# Fitting a nanobody to an AraC/XylS-type helix-turn-helix protein

A protein surface that mixes charged and oily side chains poses an awkward chemical problem. Covering its nonpolar parts is favorable, but any polar group buried along the way loses its water and needs a new partner. The largely helical site studied here is such a surface, on an HTH araC/xylS-type domain-containing protein from Actinomycetes.

The target sequence: MLAAALHTSESTLFGRFKQATSMTPMQYLKRLRLGEARHRMVILGESAAQAARTVGYRSASHFSRDYRAVYGAPPATDATRSRTHLRQMAPALTDSGGDQPTSP

The starting nanobody sequence: QVQLQESGGGLVQPGGSLRLSCAASGFTFSKYEMYWVRQAPEKGLEWVSTILDGTNIAYYKDSVKGRFTVSRDNAKNTLYLQMNSLKPEDAAQYYCATLQGEGGDLKAYRGQGTQVTVSS

The two are predicted to dock like this:
Amino acid sequence: MLAAALHTSESTLFGRFKQATSMTPMQYLKRLRLGEARHRMVILGESAAQAARTVGYRSASHFSRDYRAVYGAPPATDATRSRTHLRQMAPALTDSGGDQPTSP
Amino acid sequence: QVQLQESGGGLVQPGGSLRLSCAASGFTFSKYEMYWVRQAPEKGLEWVSTILDGTNIAYYKDSVKGRFTVSRDNAKNTLYLQMNSLKPEDAAQYYCATLQGEGGDLKAYRGQGTQVTVSS
Repeated sequence: MLAAALHTSESTLFGRFKQATSMTPMQYLKRLRLGEARHRMVILGESAAQAARTVGYRSASHFSRDYRAVYGAPPATDATRSRTHLRQMAPALTDSGGDQPTSP
Repeated sequence: QVQLQESGGGLVQPGGSLRLSCAASGFTFSKYEMYWVRQAPEKGLEWVSTILDGTNIAYYKDSVKGRFTVSRDNAKNTLYLQMNSLKPEDAAQYYCATLQGEGGDLKAYRGQGTQVTVSS
């Protein structure tokens, strides 16, 4: 399917993929599922359970184990930290009540 | 240290196109997910696009799907955002961003941003 859309054989596609990514096709599929789950949790606000089911995990513990191996933290923990850090990158709106000096 | 520098912003008419670039240094670019985010006056930070580490797999905010394309050139340590069919609501300061961390100590980095203005 994908190989036909790219006008190349499946074995050629997988070889080029491994050269470009240092991953086998099965490792790539796992990373795709985990990347989609992370996107759903961090960007779309889904729970870890919702995201796991959507990407095809039946076991929460299996999902957590695979997720941690890729992202270095449990899914819910990583999603919370990632959302917080991405929001904090933008310049905050000025807090008008913060430290304004009194004019003479 | 991690450095990100955006460029390519400017003034365009509705329906016009711009290509943003983000030059990255100070980290192994190909190993990290990259993001485009934007901020307009009186709005909070808005996520625009994500591109996965080591791949061309990308995600888009619904309102930009089909108009914006994120890509990366790992040999040049550069992230791109091709913006087509621009609308007034796309006007914003655009930032590229990444999350860096080892063992769960995450930090967020962004550049100074580049301004996109859309007016007729």

All structures here are predicted, and every verdict on binding is computed from them rather than measured. Each candidate is made from the running best, initially the starting nanobody, and compared with it. Residues are numbered sequentially along each chain, without an antibody numbering scheme.

## L52I and Y59G

In the binder's CDR2 loop, Leu52 grazes target Gly35, while Tyr59 rests against target Glu36 and His39 and hydrogen-bonds to the Glu36 backbone. What happens when the leucine becomes isoleucine and the tyrosine becomes glycine?

The candidate ranks worse and is set aside. It has no reliable placement on the target. Loss of the aromatic ring is a plausible cause, but the two substitutions are not separated.

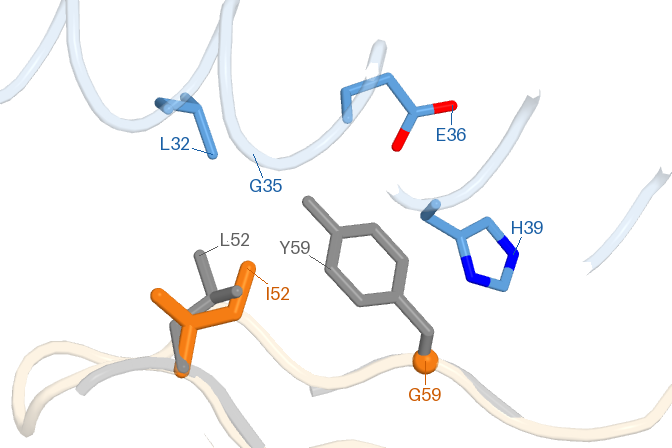
Y59G and L52I are laid onto the earlier pose near target Leu32, Gly35, Glu36 and His39, with old side chains gray, new ones orange and target residues blue. These views use one predicted model apiece and draw its polar contacts as dashes; the description keeps to bonds found in a majority of the models.

## E33Y and A108I

Glu33 in CDR1 forms a salt bridge with target Arg38 and a hydrogen bond with target Tyr71. Ala108 in CDR3 lies against target His85 and Met89. How does the binder fare with a bulkier tyrosine at 33 and isoleucine at 108?

Predicted affinity decreases, and neither substitution is kept. The modelled complex is too uncertain to show new contacts. Removing the arginine's charge partner could be responsible, as could crowding at position 108.

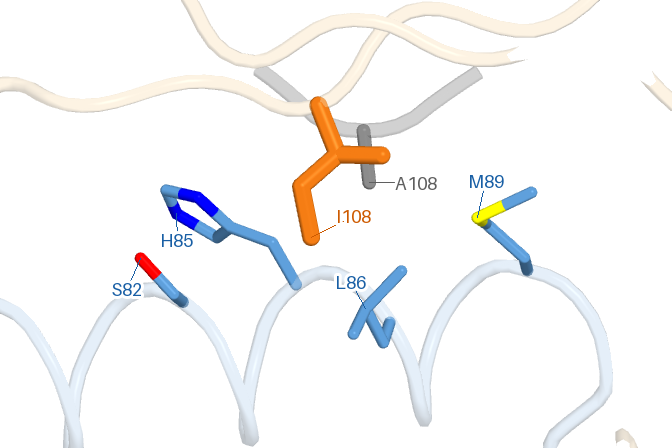
A108I is shown with target Ser82, His85, Leu86 and Met89.

## N56D

Asn56 in CDR2 has no consistent contact with the target. Does it matter if its amide becomes a negatively charged carboxylate?

Predicted binding is essentially unchanged, so the running best stays. Asp56 also finds no steady partner, although the pose shifts and binder Glu102 meets target Gly72. This side chain probably contributes little in either form.

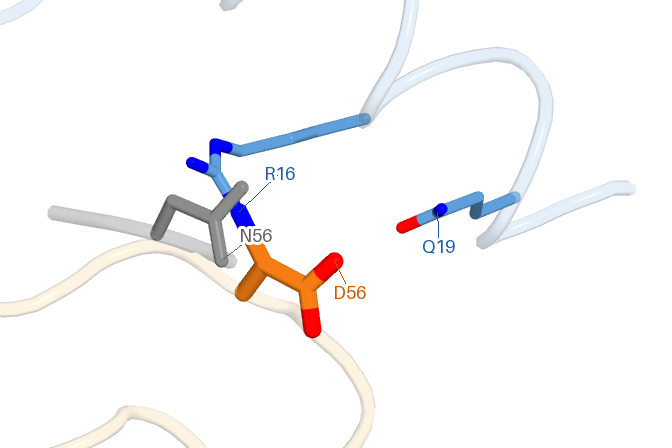
N56D is shown with target Arg16 and Gln19.

## Y59T

Binder Tyr59 lies along target Glu36 and His39, with a hydrogen bond to the Glu36 backbone. Can threonine, which also carries a hydroxyl, do the same job?

The substitution is predicted to be harmful and is dropped. No dependable pose emerges. Threonine is much shorter and has no ring, which suggests that reach and flat surface matter here beyond simply having a hydroxyl.

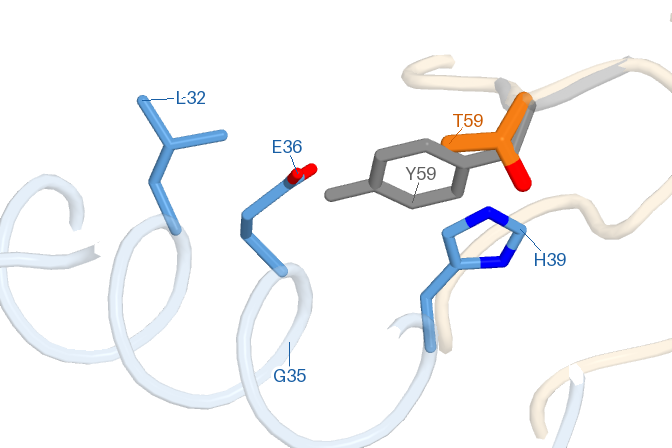
Y59T is laid onto the earlier pose beside target Leu32, Gly35, Glu36 and His39.

## I57E and G103S

Ile57 in CDR2 nestles against target Tyr28 and Leu32, and Gly103 in CDR3 just brushes target Gly72. What follows from putting glutamate at 57 and serine at 103?

Predicted binding is reduced, and the running best stands. The candidate cannot be placed with confidence. A charge beside that nonpolar patch would be costly to strip of water, making glutamate the likelier culprit, though serine may contribute.

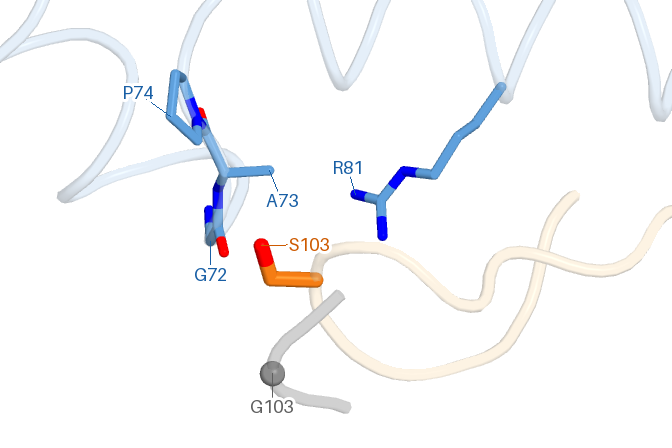
G103S is laid onto the earlier pose near target Gly72, Ala73, Pro74 and Arg81.

## G103Q

With no side chain, binder Gly103 makes only glancing contact with target Gly72. What does a long, polar glutamine do in its place?

The substitution is predicted to be harmless, but it brings no clear gain and is not carried forward. Gln103 leans on target Ala73. There appears to be room here, yet an added contact need not improve a design.

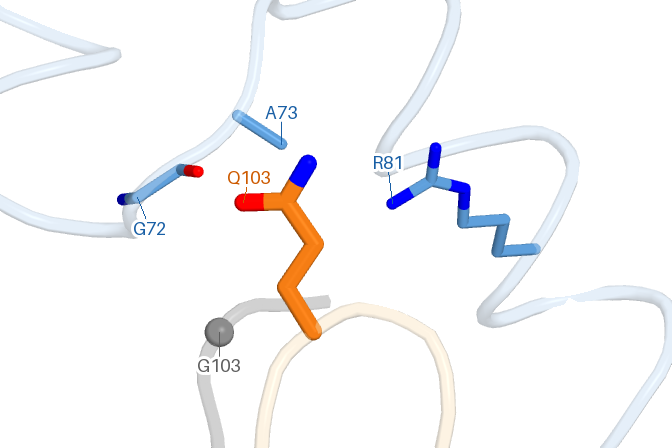
G103Q is shown with target Gly72, Ala73 and Arg81.

## L106H

Leu106 in CDR3 sits against target Ser82 and His85, and its backbone hydrogen-bonds to His85. How does a more polar histidine compare?

The candidate ranks about the same, and leucine stays. His106 touches target Arg81 and His85, giving up the Ser82 contact and the backbone hydrogen bond. One set of interactions seems to be traded for another of similar worth.

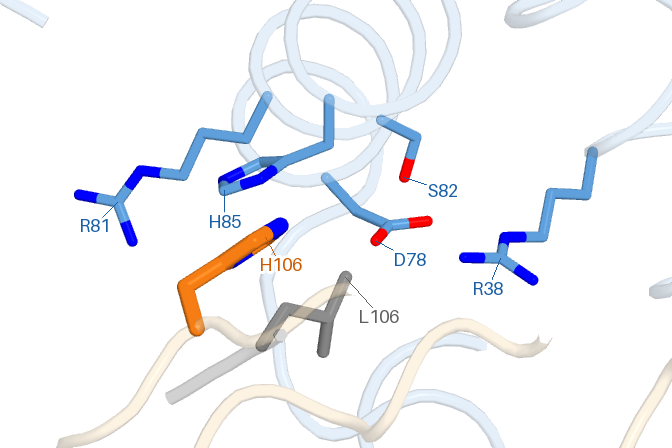
L106H is shown among target Arg38, Asp78, Arg81, Ser82 and His85.

## D105E

Asp105 in CDR3 only skims target Arg81. Does glutamate, with the same charge and one more carbon, make a difference?

Predicted affinity holds roughly level, leaving the running best in place. The pose shifts, but Glu105 still hardly reaches the arginine. Nearby opposite charges do not guarantee a salt bridge.

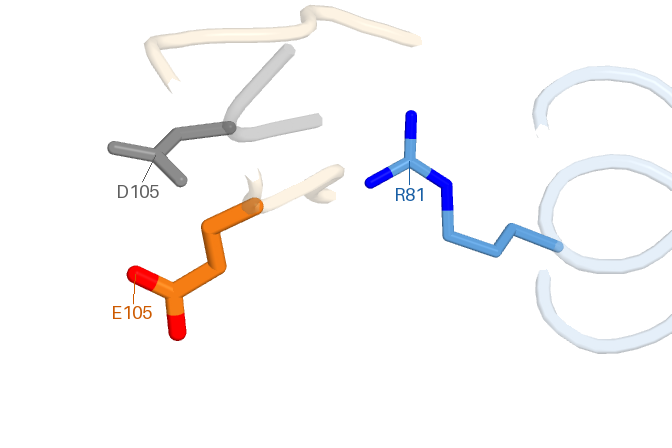
D105E is shown with target Arg81.

## I57L and Y59G

Binder Ile57 covers target Tyr28 and Leu32, while binder Tyr59 engages target Glu36 and His39. What is the effect of leucine at 57 together with glycine at 59?

The pair is expected to reduce affinity and is discarded. Its position on the target is uncertain. Every candidate so far that removes Tyr59 ranks worse, which points toward the missing ring, while the effect of Leu57 alone remains unknown.

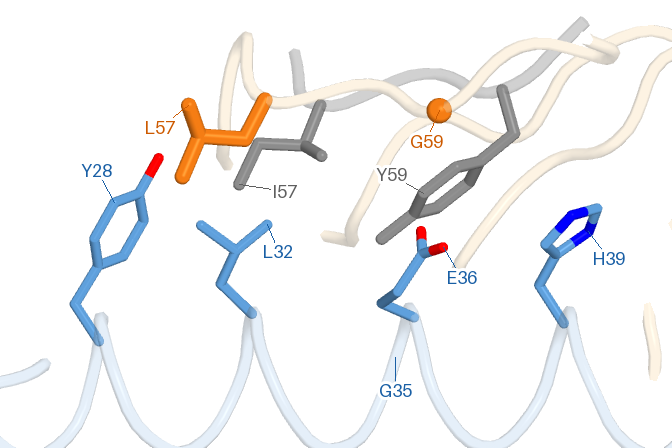
I57L and Y59G are shown with target Tyr28, Leu32, Gly35, Glu36 and His39.

## Y35T and D105T

Tyr35 in CDR1 hydrogen-bonds to target Arg38 and presses on target Leu86, whereas binder Asp105 scarcely meets target Arg81. What if both become threonine?

This candidate ranks worse, so both original residues remain. There is no trustworthy pose to inspect. Threonine is probably too short to span the tyrosine's partners, although the lost charge at 105 could also matter.

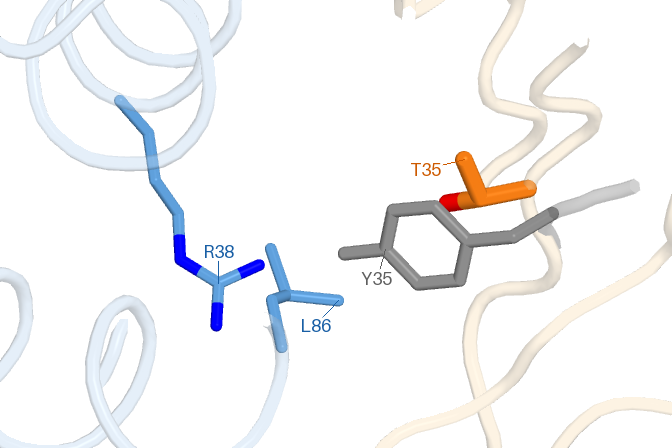
Y35T is shown with target Arg38 and Leu86.

## G101Y

Gly101 in CDR3 makes no lasting contact with the target. What happens when this small, flexible residue gives way to tyrosine?

Predicted affinity increases greatly, and the candidate becomes the running best. Tyr101 lies against target Ala73 and Asp78 and hydrogen-bonds to Asp78. Elsewhere, binder Glu33 gains close contact with target Tyr71, and binder Leu99 with target His85. The ring likely fills unused space while its hydroxyl gives the carboxylate a partner.

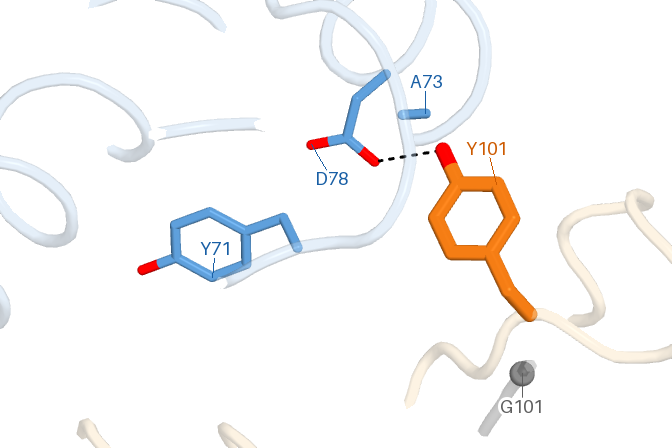
G101Y is shown with target Tyr71, Ala73 and Asp78.

## A108S

In the running best, binder Ala108 rests on target His85. What does adding a hydroxyl, by changing it to serine, do?

Predicted binding is improved, and A108S joins G101Y in the running best. Ser108 hydrogen-bonds to target His85 and touches both it and target Met89. Serine seems to supply a polar partner for the histidine while adding very little bulk.

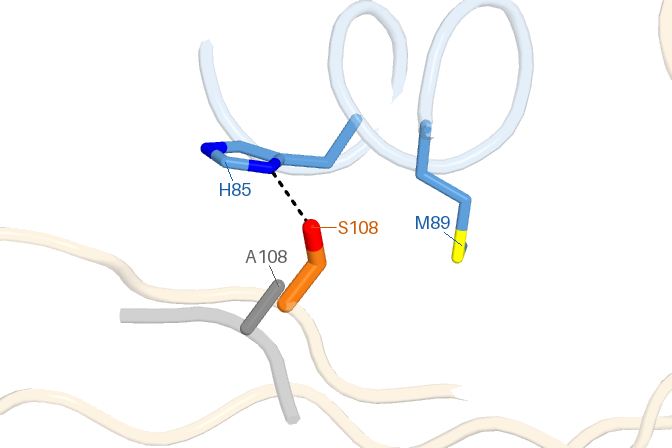
A108S is shown with target His85 and Met89.

## Y35L and Y101F

Binder Tyr35 hydrogen-bonds to target Arg38 and contacts target Leu86. Binder Tyr101 now spreads across target Tyr71, Gly72, Ala73 and Asp78, hydrogen-bonding to the last. How do nonpolar replacements fare, leucine at 35 and phenylalanine at 101?

The candidate ranks far worse, and both tyrosines stay. Leu35 only grazes target Ile43 and Leu86, and Phe101 loses Asp78 while keeping its other neighbors. Binder Leu99 and Ser108 lose touch with target His85 and Met89, respectively, and binder Leu45 exchanges target Arg87 for Ala90. The lost hydrogen bonds to charged residues probably explain much of the drop, but the blame cannot be divided between the substitutions.

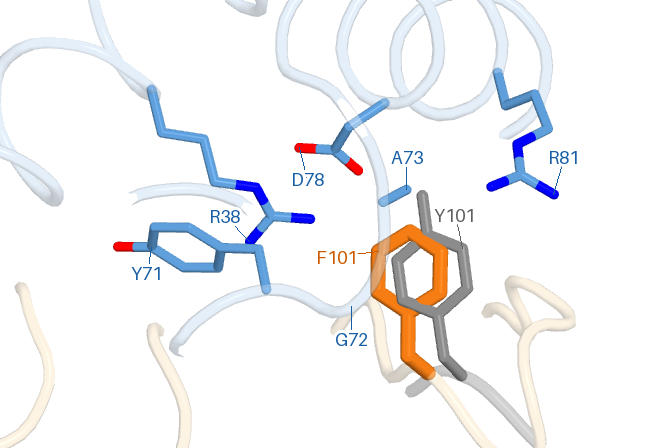
Y101F is shown with target Arg38, Tyr71, Gly72, Ala73, Asp78 and Arg81.

## L106W

Binder Leu106 now fits against target Arg81, Ser82 and His85, retaining its backbone hydrogen bond to His85. What comes of offering the broader surface of tryptophan?

Predicted affinity decreases sharply, and the substitution is rejected. No convincing pose is found. Since histidine is tolerated in the starting design, the trouble is more likely tryptophan's size than the presence of a ring.

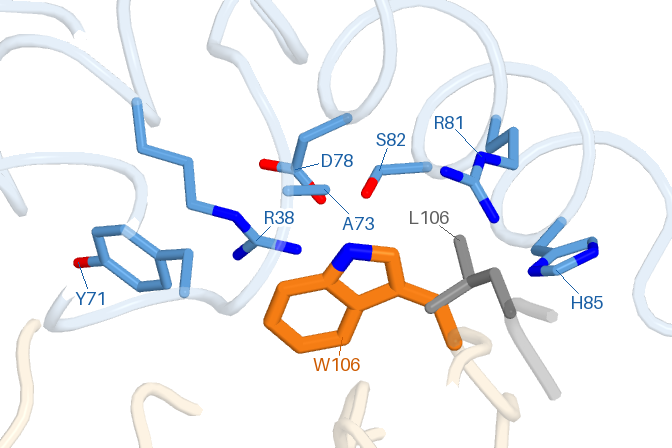
L106W is shown among target residues including Asp78, Arg81, Ser82 and His85.

## Y59T again

In the running best, binder Tyr59 hydrogen-bonds to target Glu36 and lies against it and target His39. With Tyr101 and Ser108 present, how does threonine fare at 59?

Predicted binding is greatly reduced, so tyrosine is retained. Thr59 touches target His39 and hydrogen-bonds to it, but no longer reaches Glu36. The new bond apparently cannot repay the lost span of the ring.

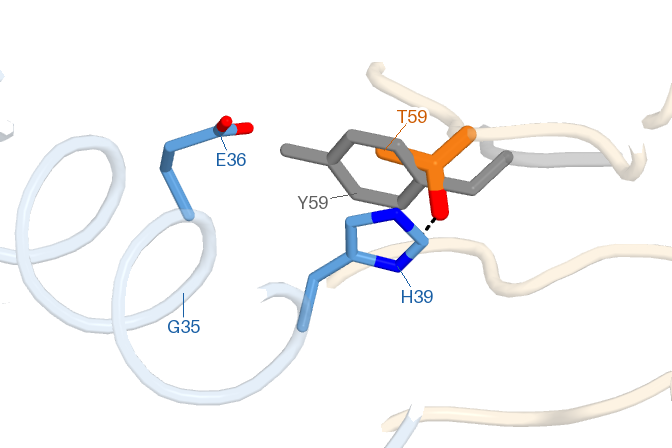
Y59T is shown with target Gly35, Glu36 and His39.

## Y59P and G104K

Binder Tyr59 bridges target Glu36 and His39, and Gly104 in CDR3 hydrogen-bonds through its backbone to target Arg81. What results from proline at 59 and lysine at 104?

Together they are predicted to be very harmful, and neither is adopted. The pose shifts and Pro59 contacts only His39, while Lys104 preserves the backbone bond. Losing Glu36 fits the threonine result, though a positive charge near the arginine could add to the cost.

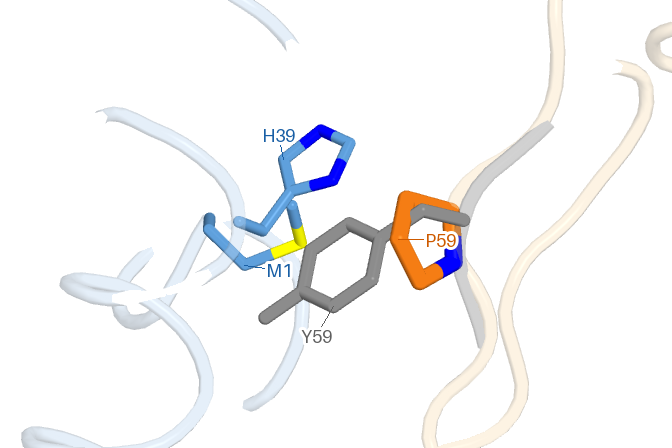
Y59P is shown with target Met1 and His39, with the old binder laid onto the new pose.

## D53A and T55V

In CDR2, Asp53 forms a salt bridge with target Arg31, and Thr55 touches target Tyr28. What happens when both turn nonpolar, as alanine and valine respectively?

The pair is expected to enhance affinity, and both enter the running best. Ala53 hydrogen-bonds to Arg31 through its backbone, and Val55 settles against target Tyr28, Arg31 and Leu32. The backbone of binder Asn56 also gains a hydrogen bond to Tyr28. Salt bridges often yield little net energy because both charges must shed water, so broader packing and backbone bonds plausibly outweigh this one. Neither substitution can be credited alone.

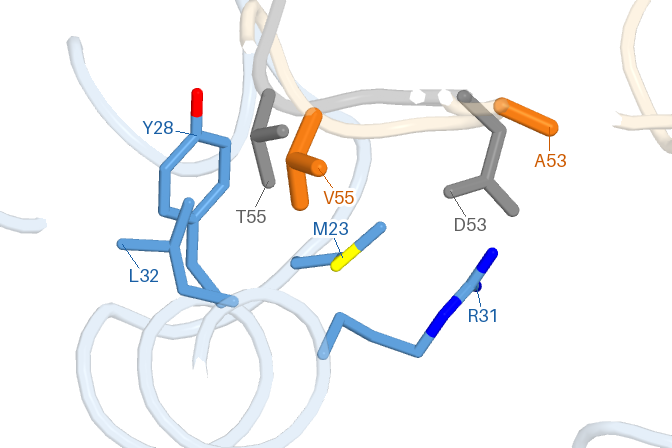
T55V and D53A are shown with target Met23, Tyr28, Arg31 and Leu32.

## What this target wants from a binder

The best design overall carries D53A, T55V, G101Y and A108S. It ranks far better than the start, and its interface is predicted with confidence.

Its sequence: QVQLQESGGGLVQPGGSLRLSCAASGFTFSKYEMYWVRQAPEKGLEWVSTILAGVNIAYYKDSVKGRFTVSRDNAKNTLYLQMNSLKPEDAAQYYCATLQYEGGDLKSYRGQGTQVTVSS

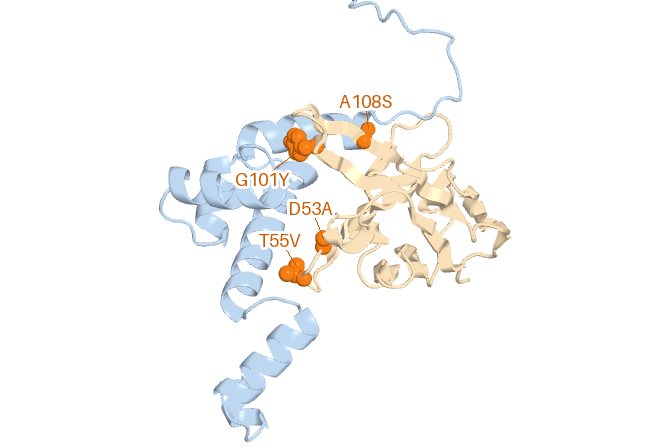
The whole final complex is shown with the target pale blue, the binder pale orange and the side chains that differ from the start as orange spheres.

The predictions favor tyrosines at binder positions 35, 59 and 101, each combining packing with a hydrogen bond to a charged target residue: Arg38, Glu36 and Asp78, respectively. Single substitutions support this at 59 and 101, while the evidence at 35 comes only from pairs. Around target His85, they favor a small hydrogen-bonding serine at binder position 108 and a medium-sized residue, such as leucine, at 106.

Near target Tyr28, Arg31 and Leu32, the preferred CDR2 combination is nonpolar, with Ala53, Val55 and Ile57, and backbone groups provide the hydrogen bonds. Binder Glu33 keeps its salt bridge to target Arg38. Binder Trp47, Leu99 and Arg110 also contribute to the modelled interface, though no candidate varies them.

The predictions argue against shortening binder Tyr59 or placing tryptophan at 106. More tentatively, they disfavor a negative charge at 57, removing the acid at 33, bulk at 108 and losing the tyrosine hydrogen bonds at 35 and 101. The single substitutions at 56, 103 and 105 make little difference to predicted binding. Overall, the favored binder covers this target's nonpolar surface closely while giving nearby polar groups a hydrogen-bond partner.